# Redesigning a minibinder for the Tir chaperone CesT

The target was the Tir chaperone protein (CesT) from Pandoraea pnomenusa.

Target sequence: MSTSHYTRVVEAFCTCIGRSESFPTLLKSGEIVVDGVAFSISQANVGEMESAVIICDFGDIPEHAQAIVHREMLESNAYLFHGPGAPCFAMSPETGRAIFMLHMVLEEATGESLRDCLSYFAAVASEWQSRDWQTEAADRLRMRVMLNEMVRGV

Starting binder sequence: NVKREGYELYLELERAQVEIYNVPPNSPPGFKLHKKAKDIVFDFGLELVDEFMKVRTPEEEEEFLEKMREKLEESKRRLEEALEEYEASQ

The predicted pose of the binder on its target:
Amino acid sequence: MSTSHYTRVVEAFCTCIGRSESFPTLLKSGEIVVDGVAFSISQANVGEMESAVIICDFGDIPEHAQAIVHREMLESNAYLFHGPGAPCFAMSPETGRAIFMLHMVLEEATGESLRDCLSYFAAVASEWQSRDWQTEAADRLRMRVMLNEMVRGV
Amino acid sequence: NVKREGYELYLELERAQVEIYNVPPNSPPGFKLHKKAKDIVFDFGLELVDEFMKVRTPEEEEEFLEKMREKLEESKRRLEEALEEYEASQ
């Protein structure tokens, strides 16, 4: 019986980032902060493929922008849909914070690929937190209104 | 008419994304490609509508369409380059 791919990748990840002593704790908890962004990782399968489920905290949804941000998350989900294991945005049922969830197939994964994945999505989450939702909503509304008028030919 | 022709340019750019839709978006390279494609299409659409709002005369209608056709080809090139970059990273 060999060590699971999840165990192998998490151990390699801890070694890769120079935190080998964190391996038992990370394996048990699945909780880690990368570049100031909170992640939860856990073992799962997508069909027959061993996978990690990675949940990235995207932060509070501003009270004044709830409808705008919820629409963006739903529209993104439609765009991202690609079958089993497709990533998606969600709202944490416990906190109301935005989260992004994805699967990573583990068979070919390395400690470096997990590190790179977490670092990349941490940057995405940080950028998302800095977005000017009011300006984006104004631009999006203007575009929708005008595209609709152009479709009608009036 | 110019409204319909402008809208068709937007649809043409949306259709140019077809090969990108098949790329799995759950890895950093795939996600980056999808995000870049979405941004390219949105930027084109916003510019299209902003430029259309400036049109007042028949000469300006033709100038608008010519400008946006050039922007369309540039945007298509950017989509193609982004996909090629993704494919090279695999």
């Amino acid at each position: 019986m060999s060590t699971s791919h999840y165990t192998r990748v998490v151990e390699a990840f801890c070694t890769c980032i120079g935190r080998s002593e964190s391996f038992p704790t990370l394996l048990k908890s699945g909780e880690i902060v990368v570049d100031g962004v909170a992640f939860s990782i856990s073992q799962a399968n997508v069909g027959e493929m061993e996978s990690a489920v990675i949940i990235c905290d995207f932060g509070d949804i501003p009270e004044h922008a709830q409808a705008i941000v919820h629409r963006e998350m739903l529209e993104s989900n439609a765009y991202l849909f690609h079958g089993p294991g497709a990533p998606c945005f969600a709202m944490s049922p416990e906190t109301g914070r935005a989260i992004f969830m994805l699967h990573m197939v583990l068979e070919e994964a390395t400690g470096e690929s997990l590190r790179d994945c977490l670092s990349y999505f941490a940057a995405v989450a940080s950028e998302w937190q800095s977005r000017d939702w009011q300006t984006e909503a104004a631009d999006r509304l203007r575009m929708r209104v005008m595209l609709n008028e152009m479709v009608r030919g009036v | 008419n110019v409204k319909r022709e402008g809208y068709e340019l937007y649809l043409e750019l949306e259709r140019a994304q077809v090969e990108i839709y098949n790329v799995p978006p759950n890895s950093p390279p795939g996600f980056k490609l999808h995000k870049k494609a979405k941004d390219i299409v949105f930027d084109f659409g916003l510019e299209l509508v902003d430029e259309f709002m400036k049109v007042r005369t028949p000469e300006e209608e033709e100038e608008f369409l010519e400008k946006m056709r050039e922007k369309l080809e540039e945007s298509k090139r950017r989509l193609e380059e982004a996909l090629e970059e993704y494919e090279a990273s695999q």

All structures here were computed, so every effect on binding is a prediction rather than a measurement.

## 1. Tyr7→Trp/Tyr21→Ile

The Tyr7→Trp/Tyr21→Ile mutant was predicted to be a weaker binder than the starting design, which remained the parent sequence. In the binder's first helix, Tyr7 had rested on target Met150 and Val151, while Tyr21 had met target Tyr79 and His82. The mutant could not be placed reliably, leaving the cause unclear.

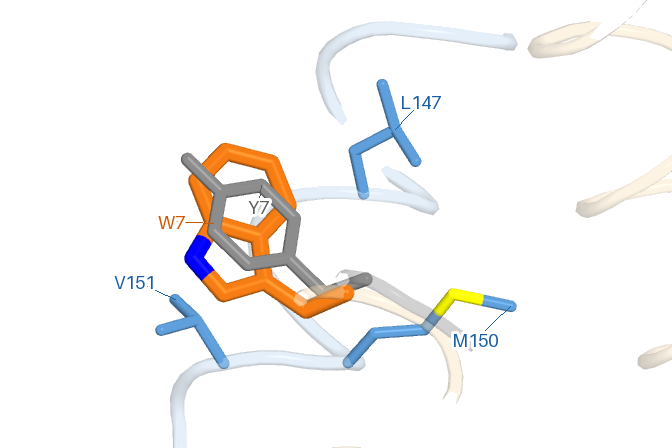
Tyr7→Trp, with the old side chain in gray, the new one in orange, and target Leu147, Met150 and Val151 in blue. The close-ups each come from a single predicted structure, whose polar contacts are dashed; only those that persist from model to model count as bonds in the text.

## 2. Val23→Ile/Leu46→Phe

Following Val23→Ile/Leu46→Phe, the target was expected to be bound far worse than by the parent sequence. The binder's loop residue Val23 had only grazed target His82, while Leu46, in its second helix, had sat against target Asp139 and Met143. A rigid phenyl ring may have fitted that spot poorly, but no dependable model emerged to show it.

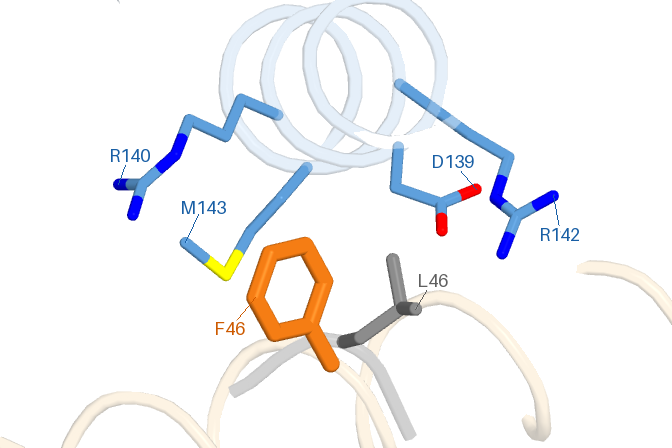
Leu46→Phe beside target Asp139, Arg140, Arg142 and Met143.

## 3. Lys38→Met/Phe42→Arg

With Lys38→Met/Phe42→Arg, the modeled complex seemed about as tightly bound, and the parent sequence stayed. Binder Met38 still touched target Tyr79 but lacked lysine's salt bridge to Glu72 and hydrogen bond to Ser76. Binder Arg42 gave up packing against target Asp139, Arg140 and Met143, and brought its positive charge near Arg131 and Arg140. These apparent losses did not explain the even result.

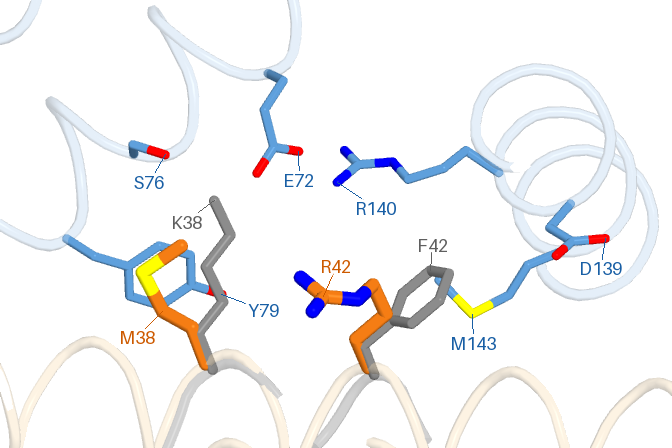
Lys38→Met/Phe42→Arg with target Glu72, Ser76, Tyr79, Asp139, Arg140 and Met143.

## 4. Gly6→Tyr/Tyr7→Asn/Asn22→Asp/Asp50→Glu

In this mutant, predicted recognition of the target was much poorer than in the parent sequence. Binder Gly6 had lain at the edge of target Met150, Tyr7 had covered Met150 and Val151, and Asp50 had paired with target Arg142. Added bulk and a polar asparagine may have disturbed the greasy Met150 patch, though the mutant's placement was too uncertain to tell.

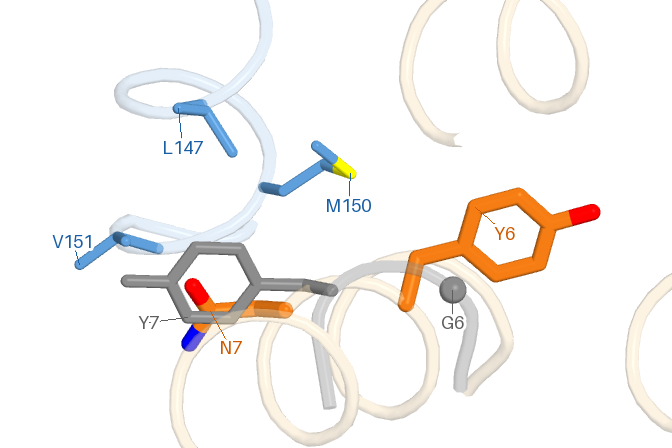
Gly6→Tyr/Tyr7→Asn near target Leu147, Met150 and Val151.

## 5. His34→Asp/Lys38→Phe/Leu46→Ala/Asp50→Glu

The sequence containing these changes was computed to bind far more loosely and was dropped. Binder His34 and Lys38 had both engaged target Tyr79, with Lys38 also pairing with Glu72. Adding an acid and removing a base near that glutamate plausibly hurt, as might shortening binder Leu46. Without a trustworthy complex, no single change could be blamed.

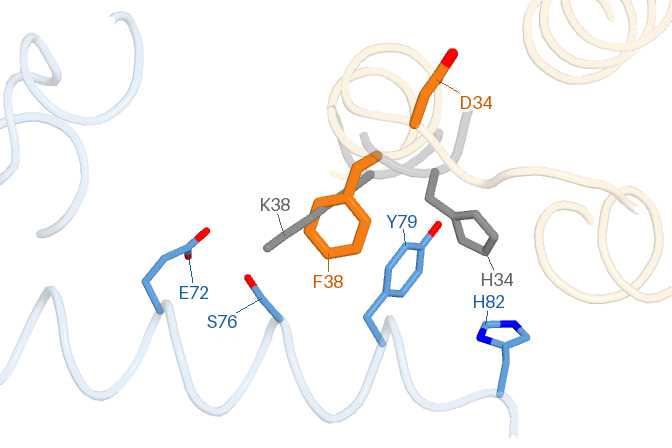
His34→Asp/Lys38→Phe, overlaid on the parent's pose, with target Glu72, Ser76, Tyr79 and His82.

## 6. Tyr7→Trp/Val23→Ala/Phe31→Met/Met53→Val

Together, these changes in the binder weakened predicted binding and were not kept. Binder Phe31 had nestled among target Leu80, Phe100, Tyr120, Phe121 and Val124, whereas methionine reached only Leu80 and Phe100, suggesting that a ring filled this hydrophobic pocket better. Binder Trp7 and Val53 still found nonpolar partners, but Asn26 lost its hold on target Pro87 and His103.

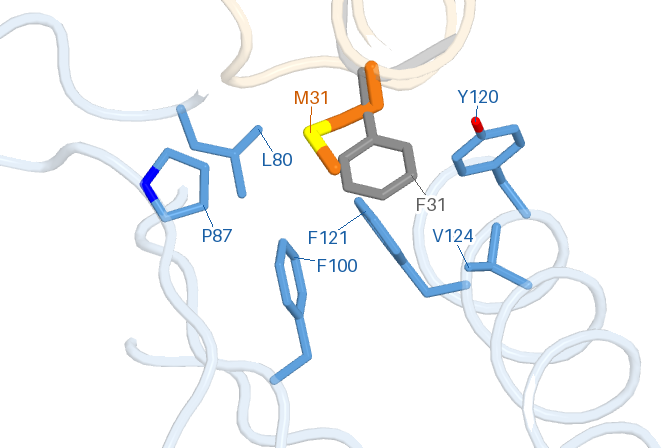
Phe31→Met among target Leu80, Pro87, Phe100, Tyr120, Phe121 and Val124.

## 7. Tyr21→Lys

The Tyr21→Lys mutant was predicted to be a stronger binder and became the parent sequence. Lysine kept the backbone hydrogen bond with target His82 but lost the packing against Tyr79, while binder Arg4 gained contact with target Val154. The benefit belonged to this lone change, although the local contacts offered no clear reason for it.

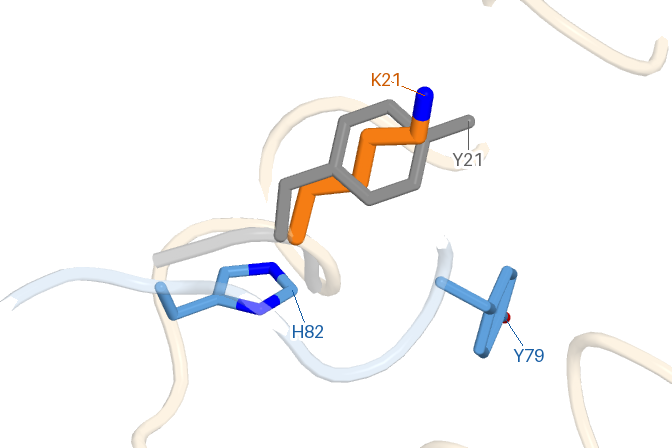
Tyr21→Lys beside target Tyr79 and His82.

## 8. Tyr7→Trp/Asn26→His/Pro28→Val/Phe52→Met

Following these changes, the target was expected to be bound about as well as by the parent sequence, which was retained. Binder Trp7 spread across target Leu147, Met150 and Val151, and His26 hydrogen-bonded to the target backbone at Pro84 and Ala86 instead of His103. Meanwhile, binder Val28 lost target Phe121, and Met52 lost target Met146. Gains and losses may have canceled.

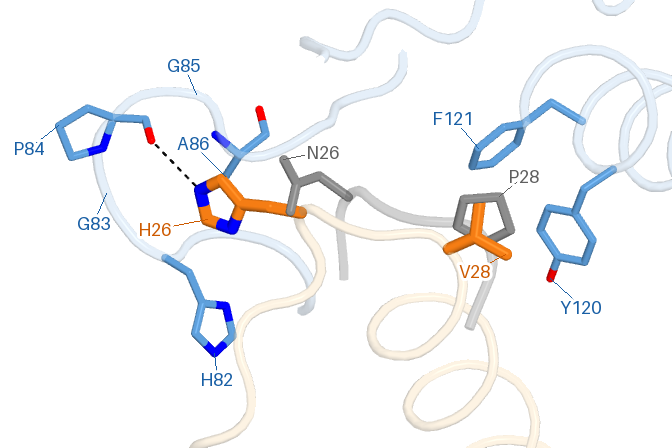
Asn26→His/Pro28→Val with the target's His82 to Ala86 stretch, Tyr120 and Phe121.

## 9. Val49→Thr

With Val49→Thr, the modeled complex seemed about as tightly bound, so the parent sequence stood. Threonine resembles valine in shape but carries a hydroxyl. It stayed against target Met143 and Met146 and traded Leu147 for Arg142, suggesting that this site tolerated some polarity.

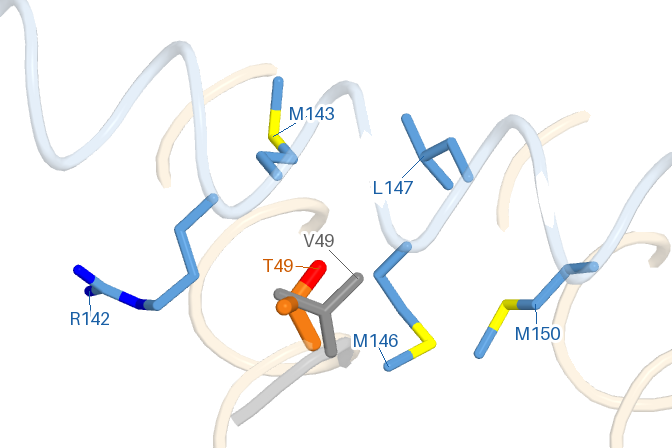
Val49→Thr against target Arg142, Met143, Met146, Leu147 and Met150.

## 10. Pro25→Ala/Phe42→Asp/Val49→Thr/Met53→Glu

In this mutant, predicted recognition of the target improved, and all the changes entered the parent sequence. Binder Asp42 formed a salt bridge with target Arg140, and Glu53 formed one with target Arg142 while still leaning on Met146. Binder Ala25 stayed against target Leu80 and Pro87 and added a backbone hydrogen bond with His82.

Offering acids to arginines, in place of hydrophobic side chains, was a plausible source of the gain. However, only Val49→Thr had been tested alone, with little effect.

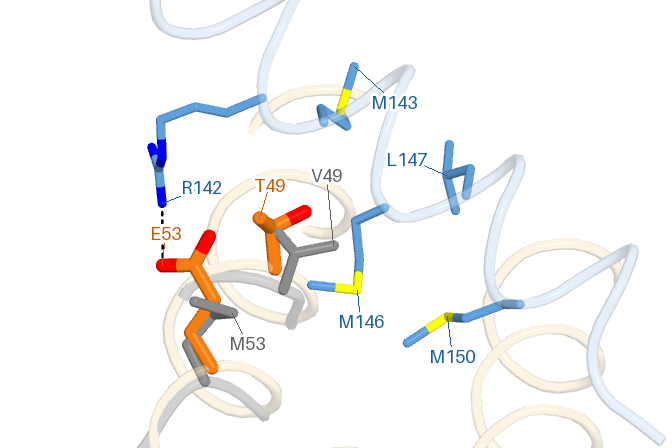
Val49→Thr/Met53→Glu along target Arg142, Met143, Met146, Leu147 and Met150.

## 11. Pro28→Leu

The sequence containing Pro28→Leu was computed to bind more loosely and was set aside. Leucine kept proline's contacts with target Cys117, Tyr120 and Phe121 and even reached Asp116. However, binder Pro24, Ala25 and Asn26 lost interactions with target His82 or Pro87. Compact, rigid proline may have helped seat that neighboring loop.

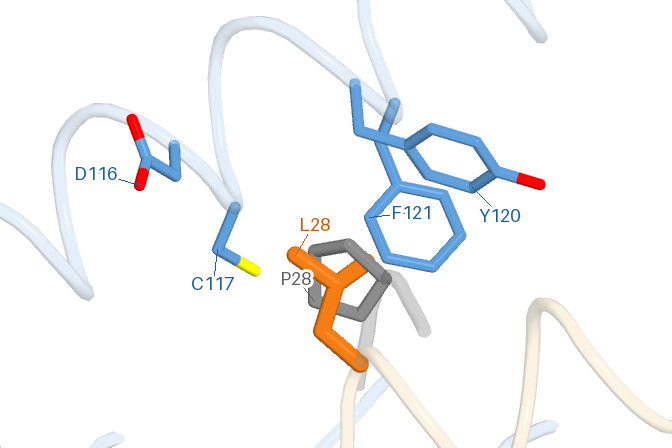
Pro28→Leu beside target Asp116, Cys117, Tyr120 and Phe121.

## 12. Pro28→Arg/Phe31→Met/Lys38→Thr/Leu48→Ile

These changes in the binder's second helix greatly weakened predicted binding and were discarded. Binder Pro28 and Phe31 had shared the hydrophobic surface around target Tyr120 and Phe121, while Lys38 had met target Tyr79 and Leu48 target Met150. Adding a charge and removing a ring probably suited that surface badly, but there was no reliable arrangement to inspect.

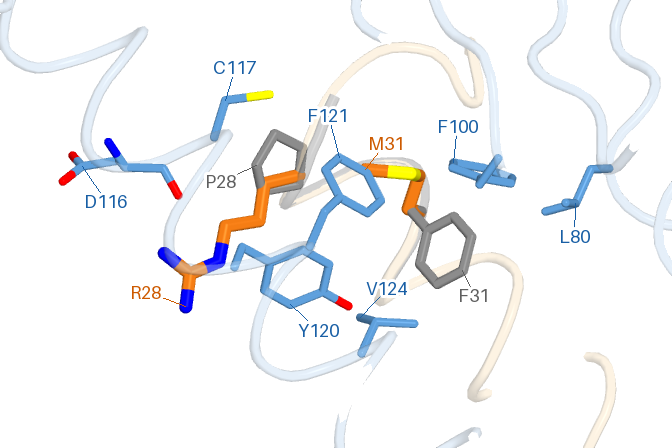
Pro28→Arg/Phe31→Met, overlaid on the parent's pose, with target Leu80, Phe100, Cys117, Tyr120 and Phe121.

## 13. Asn1→Ala/Tyr10→Gly/Val23→Ala/Phe52→Leu

This mutant was predicted to be a weaker binder than the parent sequence. Glycine at binder position 10 left nothing to press against target Leu147, and Leu52 kept target Met146 but lost Met150. Binder positions 1 and 23 had scarcely been involved. Reduced hydrophobic cover, perhaps with glycine loosening the helix, was a likely explanation.

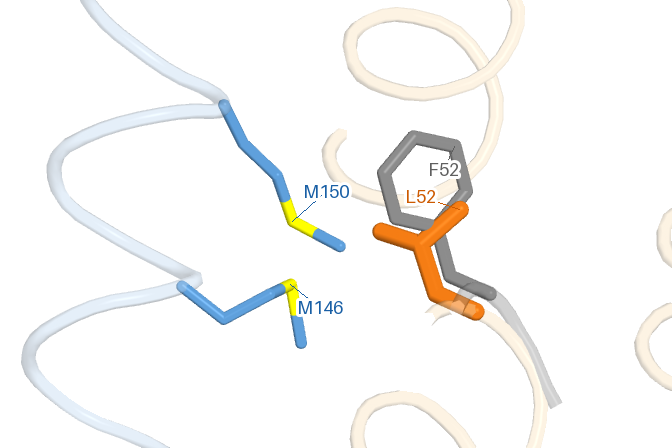
Phe52→Leu beside target Met146 and Met150.

## 14. Lys32→Glu

Following Lys32→Glu, the target was expected to be bound about as well as before, and the change was not adopted. Lysine had only brushed target Tyr120, whereas glutamate hydrogen-bonded to it. Such a bond may earn little when water can satisfy the same groups.

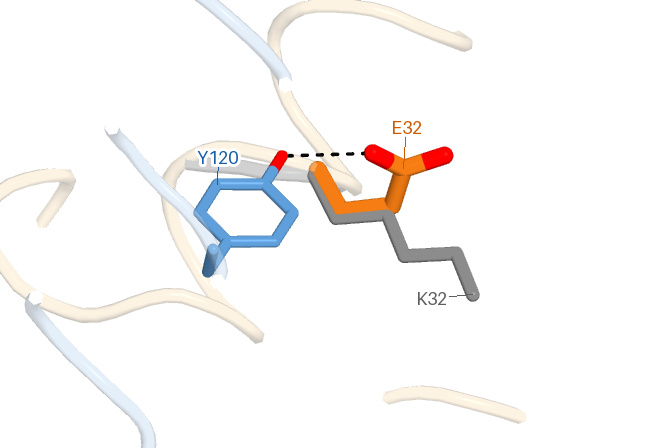
Lys32→Glu next to target Tyr120.

## 15. Lys35→Met/Val41→Ile

With Lys35→Met/Val41→Ile, the modeled complex seemed more tightly bound, making this the parent sequence. Neither old residue had made much contact. Binder Met35 now lay against target Ser76 and Leu80, the slightly longer Ile41 reached target Tyr79, and Lys38 gained packing with target Glu75 and Ser76. The nonpolar pair apparently filled unused space along this target helix, though their separate contributions were unknown.

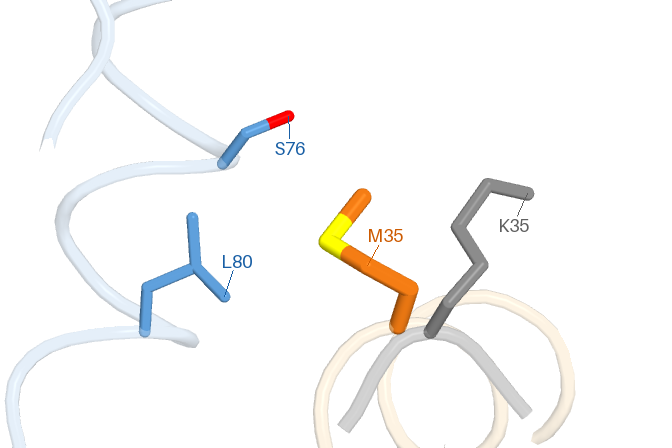
Lys35→Met with target Ser76 and Leu80.

## 16. Lys32→Glu

In the Lys32→Glu mutant of the updated parent sequence, predicted recognition was about equal, and the change was again left out. This time glutamate, like lysine, merely skimmed target Tyr120, consistent with a peripheral position that accepted either charge.

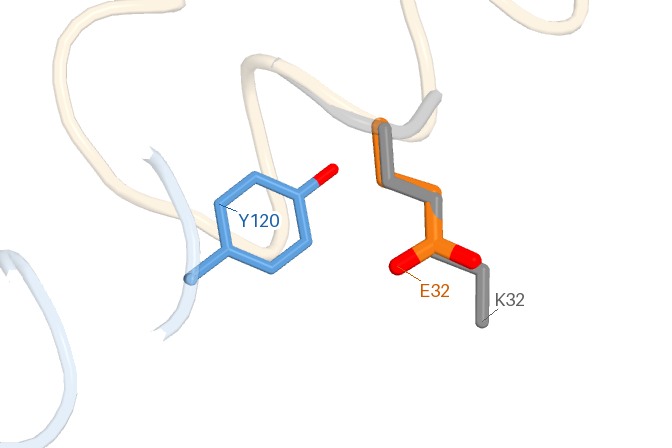
Lys32→Glu alongside target Tyr120.

## 17. Gln17→Arg/Pro29→Lys

The sequence containing Gln17→Arg/Pro29→Lys was computed to bind with essentially unchanged tightness and was not carried forward. Binder Arg17 rested on target Tyr79 as glutamine had, and position 29 still had no lasting contact. Binder Glu14 gained a hydrogen bond to target Tyr79 while Lys21 lost one to target Ala78, possibly an even trade.

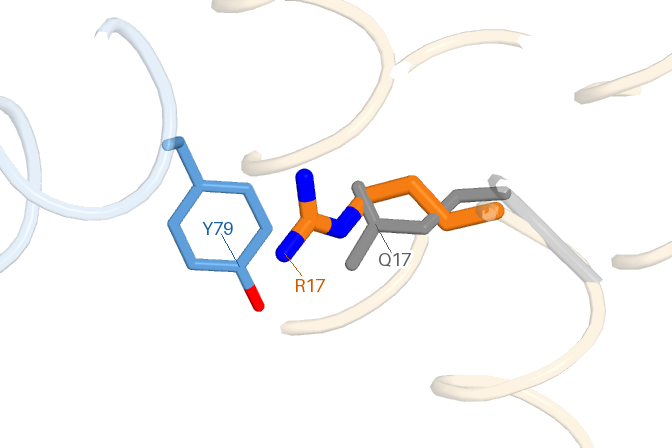
Gln17→Arg beside target Tyr79.

## What this target wants from a binder

The best design overall was mutant 15: NVKREGYELYLELERAQVEIKNVPANSPPGFKLHMKAKDIIDDFGLELTDEFEKVRTPEEEEEFLEKMREKLEESKRRLEEALEEYEASQ

It carried Tyr21→Lys/Pro25→Ala/Lys35→Met/Val41→Ile/Phe42→Asp/Val49→Thr/Met53→Glu and was predicted to bind far better than the start, with a confidently modeled interface.

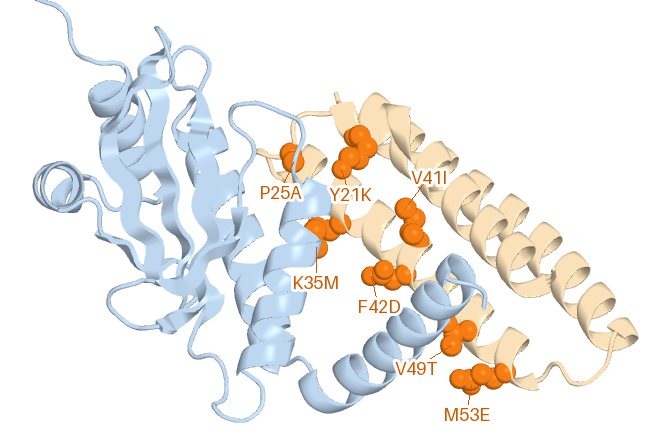
The final complex, with the target in pale blue, the binder in pale orange and the changed side chains as orange spheres.

The predictions favored hydrophobic cover in three places. Aromatic Phe31 and compact Pro28 of the binder occupied the surface around target Phe100, Tyr120 and Phe121. Binder Met35 and Ile41 extended the packing around target Tyr79 and Leu80. Binder Tyr7, Tyr10, Leu46, Leu48 and Phe52 covered the target's methionine-rich helix from Met143 to Val151, with either valine or threonine at binder position 49.

Around these patches, the models favored complementary charges: binder Asp42 against target Arg140, Asp50 and Glu53 against target Arg142, and Lys38 against target Glu72, although that last pairing was once lost without evident cost. They also preferred lysine to tyrosine at binder position 21, and a loop that let Ala25 and Asn26 hydrogen-bond with target His82 and His103.

The predictions argued against leucine at binder position 28. Less directly, since the changes came in groups, they disfavored replacing Phe31, resizing Leu46 or stripping away Tyr10. Extra contacts alone, such as a peripheral hydrogen bond from binder position 32, did not guarantee better predicted binding.